Side-chain changes in a nanobody designed against At1g01640

The starting design is a nanobody that sets all three of its CDR loops against helices and adjoining loops of the Arabidopsis thaliana BTB/POZ domain-containing protein At1g01640. All structures here, and every gain, loss or lack of effect, are computed rather than measured.

Target sequence: MTEAEQKAAFLGGLVVSFKEQMHTDVLVKPGEEAPPIPTHKAVLAARSKVFRNMLDSDECKTSPEESITLPDLSHDELKSLLEFLYSGNLKAPYNQYRSLYLAADKYDISYLQDVCRNHFIASLSSRNVLDILELASIPCDTILKDAAINHIVKHMEEVVVPMKYETFVQRNPDLSVEITRAYLRETKAKAKDHGAPLNGNTRPRIW

Starting nanobody: QVQLVESGGALVQPGGSLRLSCAASGFTFSDYAMRWYRQAPGKEREWVAGISSSGSYISYEDSVKGRFTISRDDARNTVYLQMNSLKPEDTAVYYCAAKSYFGRYDYWGQGTQVTVSS

Numbering runs sequentially along each chain and follows no antibody scheme. In CDR3, Tyr101 hydrogen-bonds to target Asp105 and lies against Leu102, Ile138 and Pro139, while Phe102 rests on target Asp72, Ser99 and Leu102, and Lys99 meets target Ile138. In CDR1, Asp31 contacts target Lys106, and Arg35 bonds to the backbone of target Ser137. CDR2 reaches target Asp108 through Ser54 and Ser56, and framework Glu46 forms a salt bridge with target Arg181. Each candidate is made from, and compared with, the best design so far, called the reference.

The first candidate combines Y57T and S59Y in CDR2. Tyr57 hydrogen-bonds to target Gln113 and Arg117, whereas Ser59 only grazes target Cys140 and Thr142. Predicted affinity increases, and this becomes the reference. The pose shifts: Thr57 makes little contact, but Tyr59 lies against target Pro139 and Cys140 and bonds to Asp105 and the Pro139 backbone. Binder Trp47 also meets target Cys140, and binder Ser53 bonds to the target Lys106 backbone. Moving the aromatic ring may let CDR2 seat better, though neither change is tested alone.

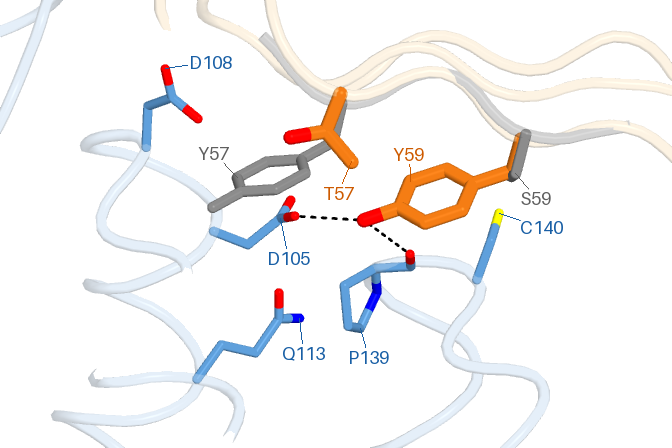
Y57T and S59Y near target Asp105, Pro139 and Cys140, with the old binder laid onto the new pose, old side chains gray, new ones orange and target residues blue. Throughout, dashed lines are the polar contacts of just the one model drawn; the text follows the consensus of the predictions, so the two can differ.

Next come A33S, S56N and Y59S. Ala33 has no steady contact, Ser56 bonds to target Asp108, and Tyr59 spans target Asp105, Pro139 and Cys140. Predicted affinity is about the same, so the reference stays. Ser33 bonds to the target Ile138 backbone, Asn56 keeps the Asp108 bond with closer packing, and Ser59 hardly reaches the target. The new contacts may offset the loss of the tyrosine.

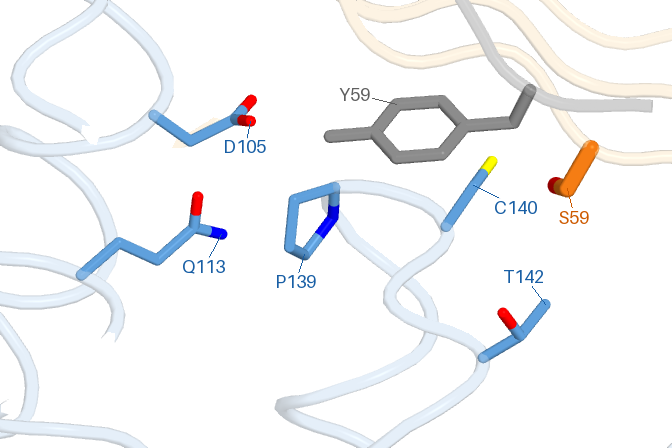
Y59S with target Asp105, Pro139, Cys140 and Thr142.

Y59S is then paired with Y105P, replacing the same CDR2 tyrosine and a CDR3 tyrosine that has no lasting target contact. Predicted affinity decreases, and the pair is dropped. Ser59 bonds to the target Cys140 backbone and binder Thr57 to target Asp105, but binder Trp47 loses its contact, and Pro105 makes none. Proline restricts the backbone and might distort CDR3, although the two effects are not separated.

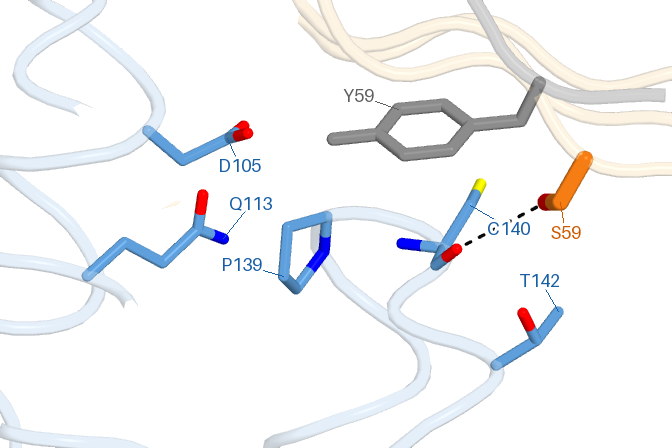
Y59S beside target Asp105, Pro139 and Cys140.

Another candidate joins A33G to Y59S, removing a CDR1 methyl group without a steady partner and the ring that covers target Pro139 and Cys140. The result is a decrease in predicted affinity, and the reference stands. Gly33 has no steady partner either, and Ser59 bonds to the target Cys140 backbone. Lost ring packing, a more flexible CDR1, or both could be responsible.

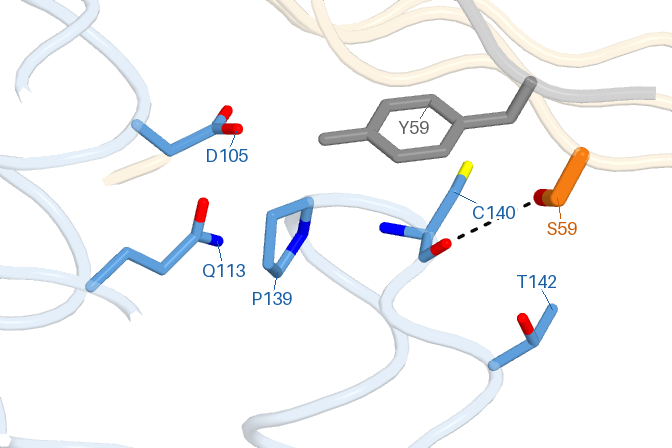
Y59S and target Asp105, Gln113, Pro139 and Cys140.

Y59S next accompanies Y105W. As before, Tyr59 engages target Asp105, Pro139 and Cys140, while binder Tyr105 lies outside the interface. Predicted affinity increases, and both changes are carried forward. Ser59 bonds to the target Cys140 backbone, and binder Glu46 and Ser54 regain their starting contacts. This candidate differs from the proline version only at position 105, so tryptophan is favored over proline there. Trp105 makes no steady target contact, which suggests an indirect effect, perhaps on the shape of CDR3.

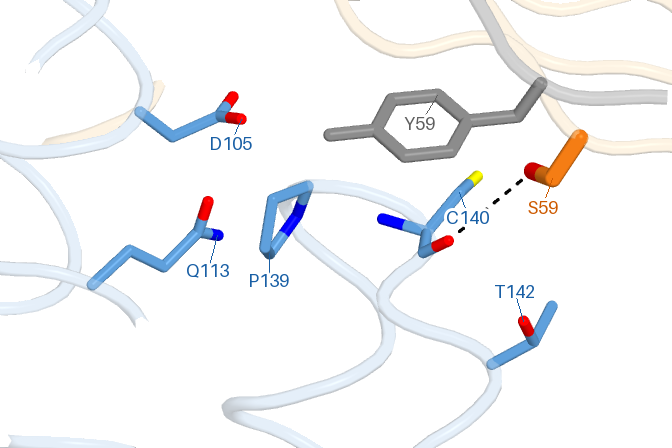
Y59S among target Asp105, Pro139, Cys140 and Thr142.

A33V, R104H and W105F follow. Ala33 now brushes target Ile138, and neither Arg104 nor Trp105 engages the target. Predicted affinity holds level, and the changes are not kept. Val33 also just brushes Ile138, and the new CDR3 residues find no partner, consistent with a largely undisturbed interface.

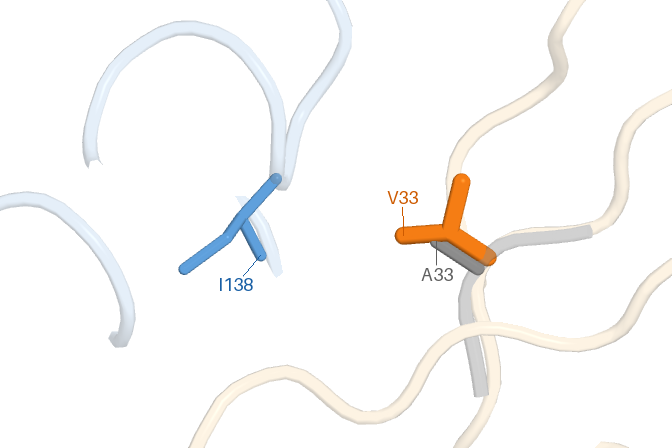
A33V next to target Ile138.

S100A removes the hydroxyl from a CDR3 serine in faint contact with target Ile138. There is no appreciable change in predicted affinity, and the reference is retained. Ala100 keeps the faint contact. Binder Trp47 and Ser59 pick up target Trp207 at the chain's end, while binder Ser53, Ser54 and Lys99 lose contacts. The hydroxyl appears dispensable.

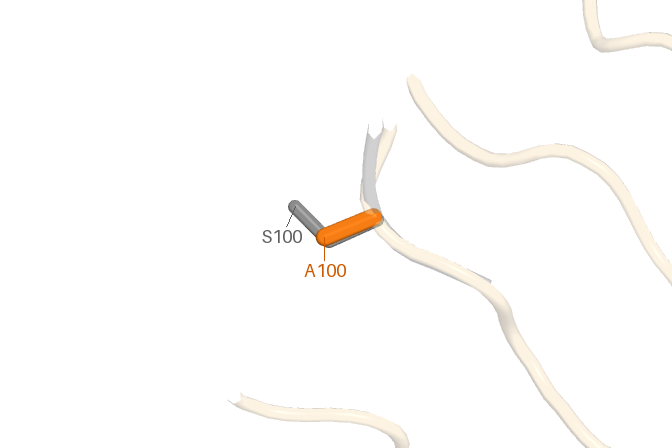
S100A, with no target residue near enough to draw.

S100A is then combined with G103R and W105F. Of the old residues, only Ser100 reaches the target, lightly, at Ile138. Predicted affinity is essentially unchanged, and the reference stays. Ala100 still skims target Ile138, and Arg103 only just reaches target Asp72. Binder Glu61 gains a salt bridge to target Arg181, but binder Arg104 approaches the like-charged target Arg171, and contacts with target Lys106 are lost. These effects may cancel.

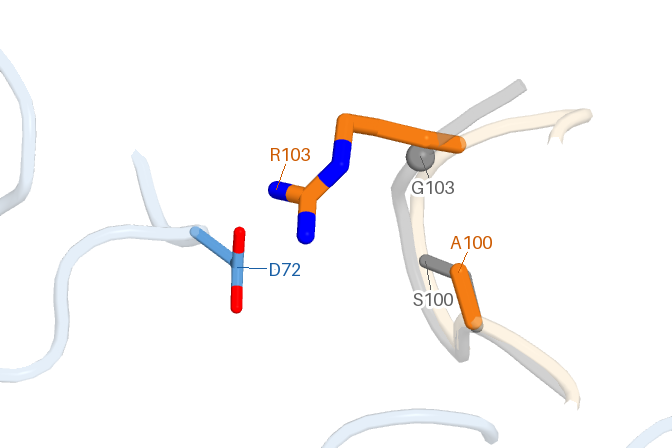
S100A and G103R with target Asp72.

The next pair is A33S and W105F, where Ala33 grazes target Ile138 and Trp105 has no steady partner. Predicted affinity decreases, so neither is adopted. Ser33 bonds to the target Ile138 backbone, yet binder Asp31 and Ser53 lose target Lys106, and binder Trp47 loses target Cys140. The added hydrogen bond apparently fails to repay those losses. Both changes also occur in neutral candidates, so neither can be blamed alone.

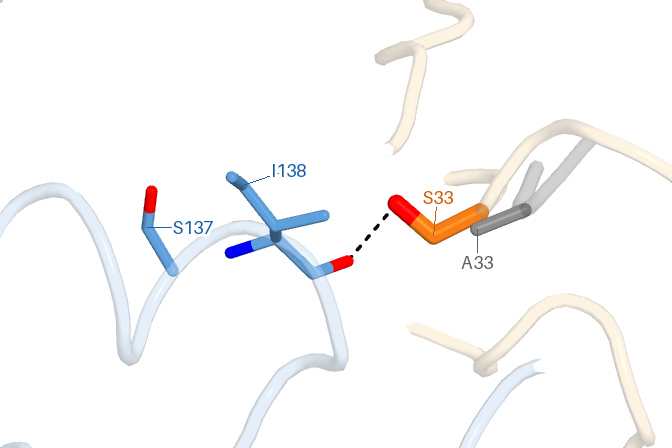
A33S beside target Ser137 and Ile138.

A33V is now combined with G103K and R104G. Ala33 lightly touches target Ile138, while Gly103 and Arg104 make no lasting contact. Predicted affinity increases slightly, making this the reference. Val33 touches Ile138 just as lightly, and Lys103 and Gly104 stay off the target, so the contacts do not explain the gain. Moving the glycine might ease the CDR3 turn.

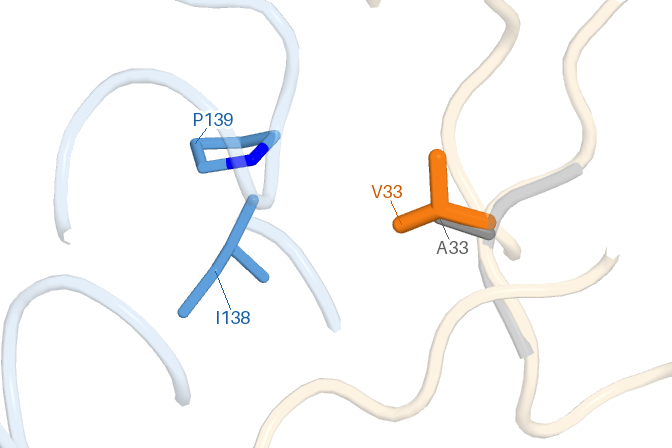
A33V with target Ile138 and Pro139.

T57P replaces a CDR2 threonine that, in this reference, hydrogen-bonds to target Asp105. Predicted affinity probably decreases, and threonine is kept. Pro57 only skims target Asp105 and Gln113. Binder Ser52 takes up a bond to Asp105, but binder Ser56 loses its bond to target Asp108, and binder Arg35 leaves the target Ile138 backbone and nears the positive target Lys145. Proline cannot donate a hydrogen bond and may also bend the loop unfavorably.

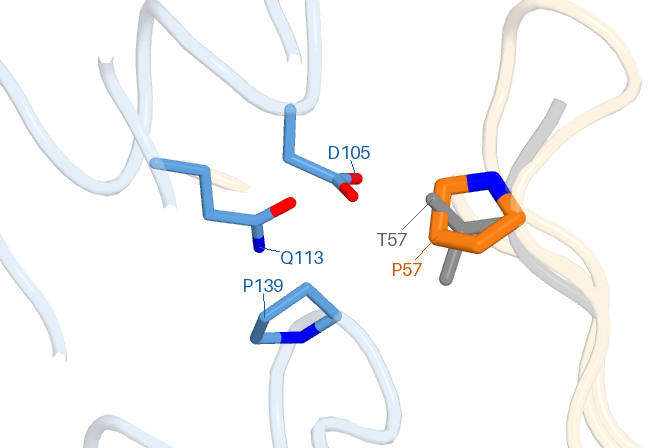
T57P near target Asp105, Gln113 and Pro139.

S59N lengthens the CDR2 side chain that bonds to the target Cys140 backbone. Predicted affinity stays about level, and serine remains. Asn59 preserves that bond and also meets and bonds to target Thr142, while binder Glu61 forms a salt bridge with target Arg203. The cost of stripping water from these polar groups may balance the added contacts.

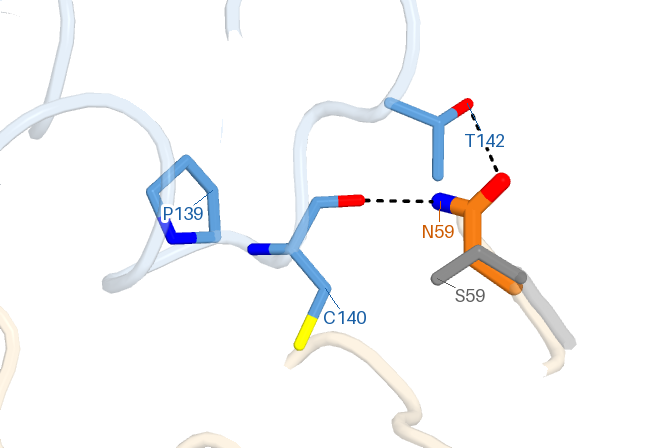
S59N with target Pro139, Cys140 and Thr142.

K103E and W105F reverse a charge and shrink a ring at CDR3 positions lacking steady target contact. The effect on predicted affinity is neutral, and the reference is unchanged. Glu103 and Phe105 likewise stay off the target, which probably explains the tolerance, though binder Trp47 gains contact with target Trp207.

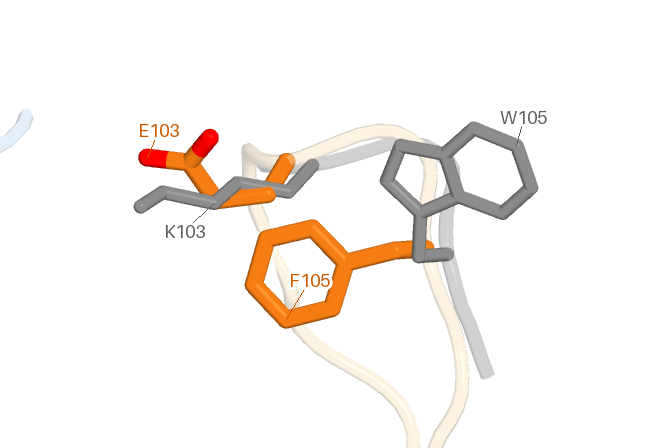
K103E and W105F, with no target residue close enough to show.

Y32W is then tried together with K103E and W105F. Tyr32 in CDR1, like Lys103 and Trp105, has no stable partner on the target. Predicted affinity decreases slightly, and the candidate is set aside. None of the new residues gains a contact. Comparison with the previous candidate points to Y32W, possibly because the larger ring crowds its own loop, but the contacts offer no explanation.

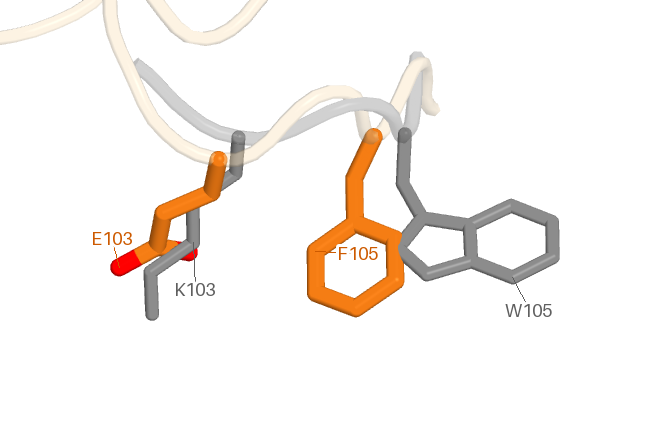
K103E and W105F in the candidate carrying Y32W, with no target residue in drawing range.

The best design overall carries A33V, Y57T, G103K, R104G and Y105W, with position 59 back at serine. Its predicted affinity is far higher than that of the starting design, and its interface is modelled with confidence.

Final nanobody: QVQLVESGGALVQPGGSLRLSCAASGFTFSDYVMRWYRQAPGKEREWVAGISSSGSTISYEDSVKGRFTISRDDARNTVYLQMNSLKPEDTAVYYCAAKSYFKGWDYWGQGTQVTVSS

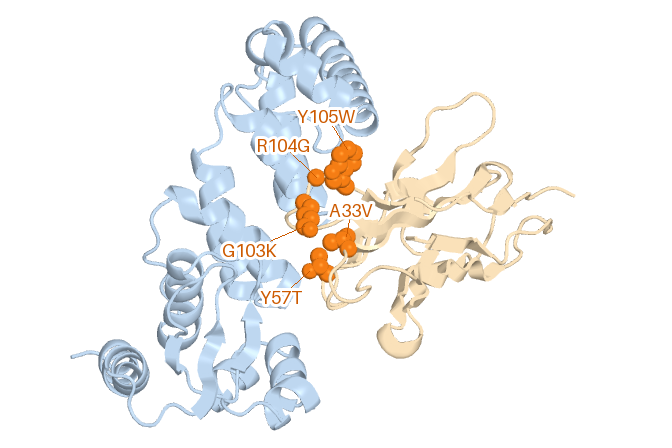
The whole final complex, with the target pale blue, the binder pale orange and side chains that differ from the start as orange spheres.

The predictions favor a binder that covers the target helix around Leu102 and Asp105 with aromatic rings and offers hydrogen-bond donors to the nearby acids and the Ser137 to Cys140 backbone. Binder Tyr101 and Phe102 supply the rings. Binder Arg35 bonds to that backbone, and binder Asp31, Trp47 and Lys99 rest against target Lys106, Cys140 and Ile138, respectively. These positions are never varied, so their importance is inferred from contacts. In CDR2, small polar side chains suit the best model: Ser56 for target Lys49 and Asp108, Thr57 for target Asp105, and serine or asparagine at 59 for the target Cys140 backbone.

Away from the main contacts, the favored combination has tryptophan at binder position 105, valine at 33 and glycine at 104, while 103 tolerates either charge. The predictions lean against proline at 57 or 105, glycine at 33 and tryptophan at 32, although most of that evidence comes from combined changes. An extra hydrogen bond, as from Ser33 or Asn59, is not in itself enough to increase predicted affinity.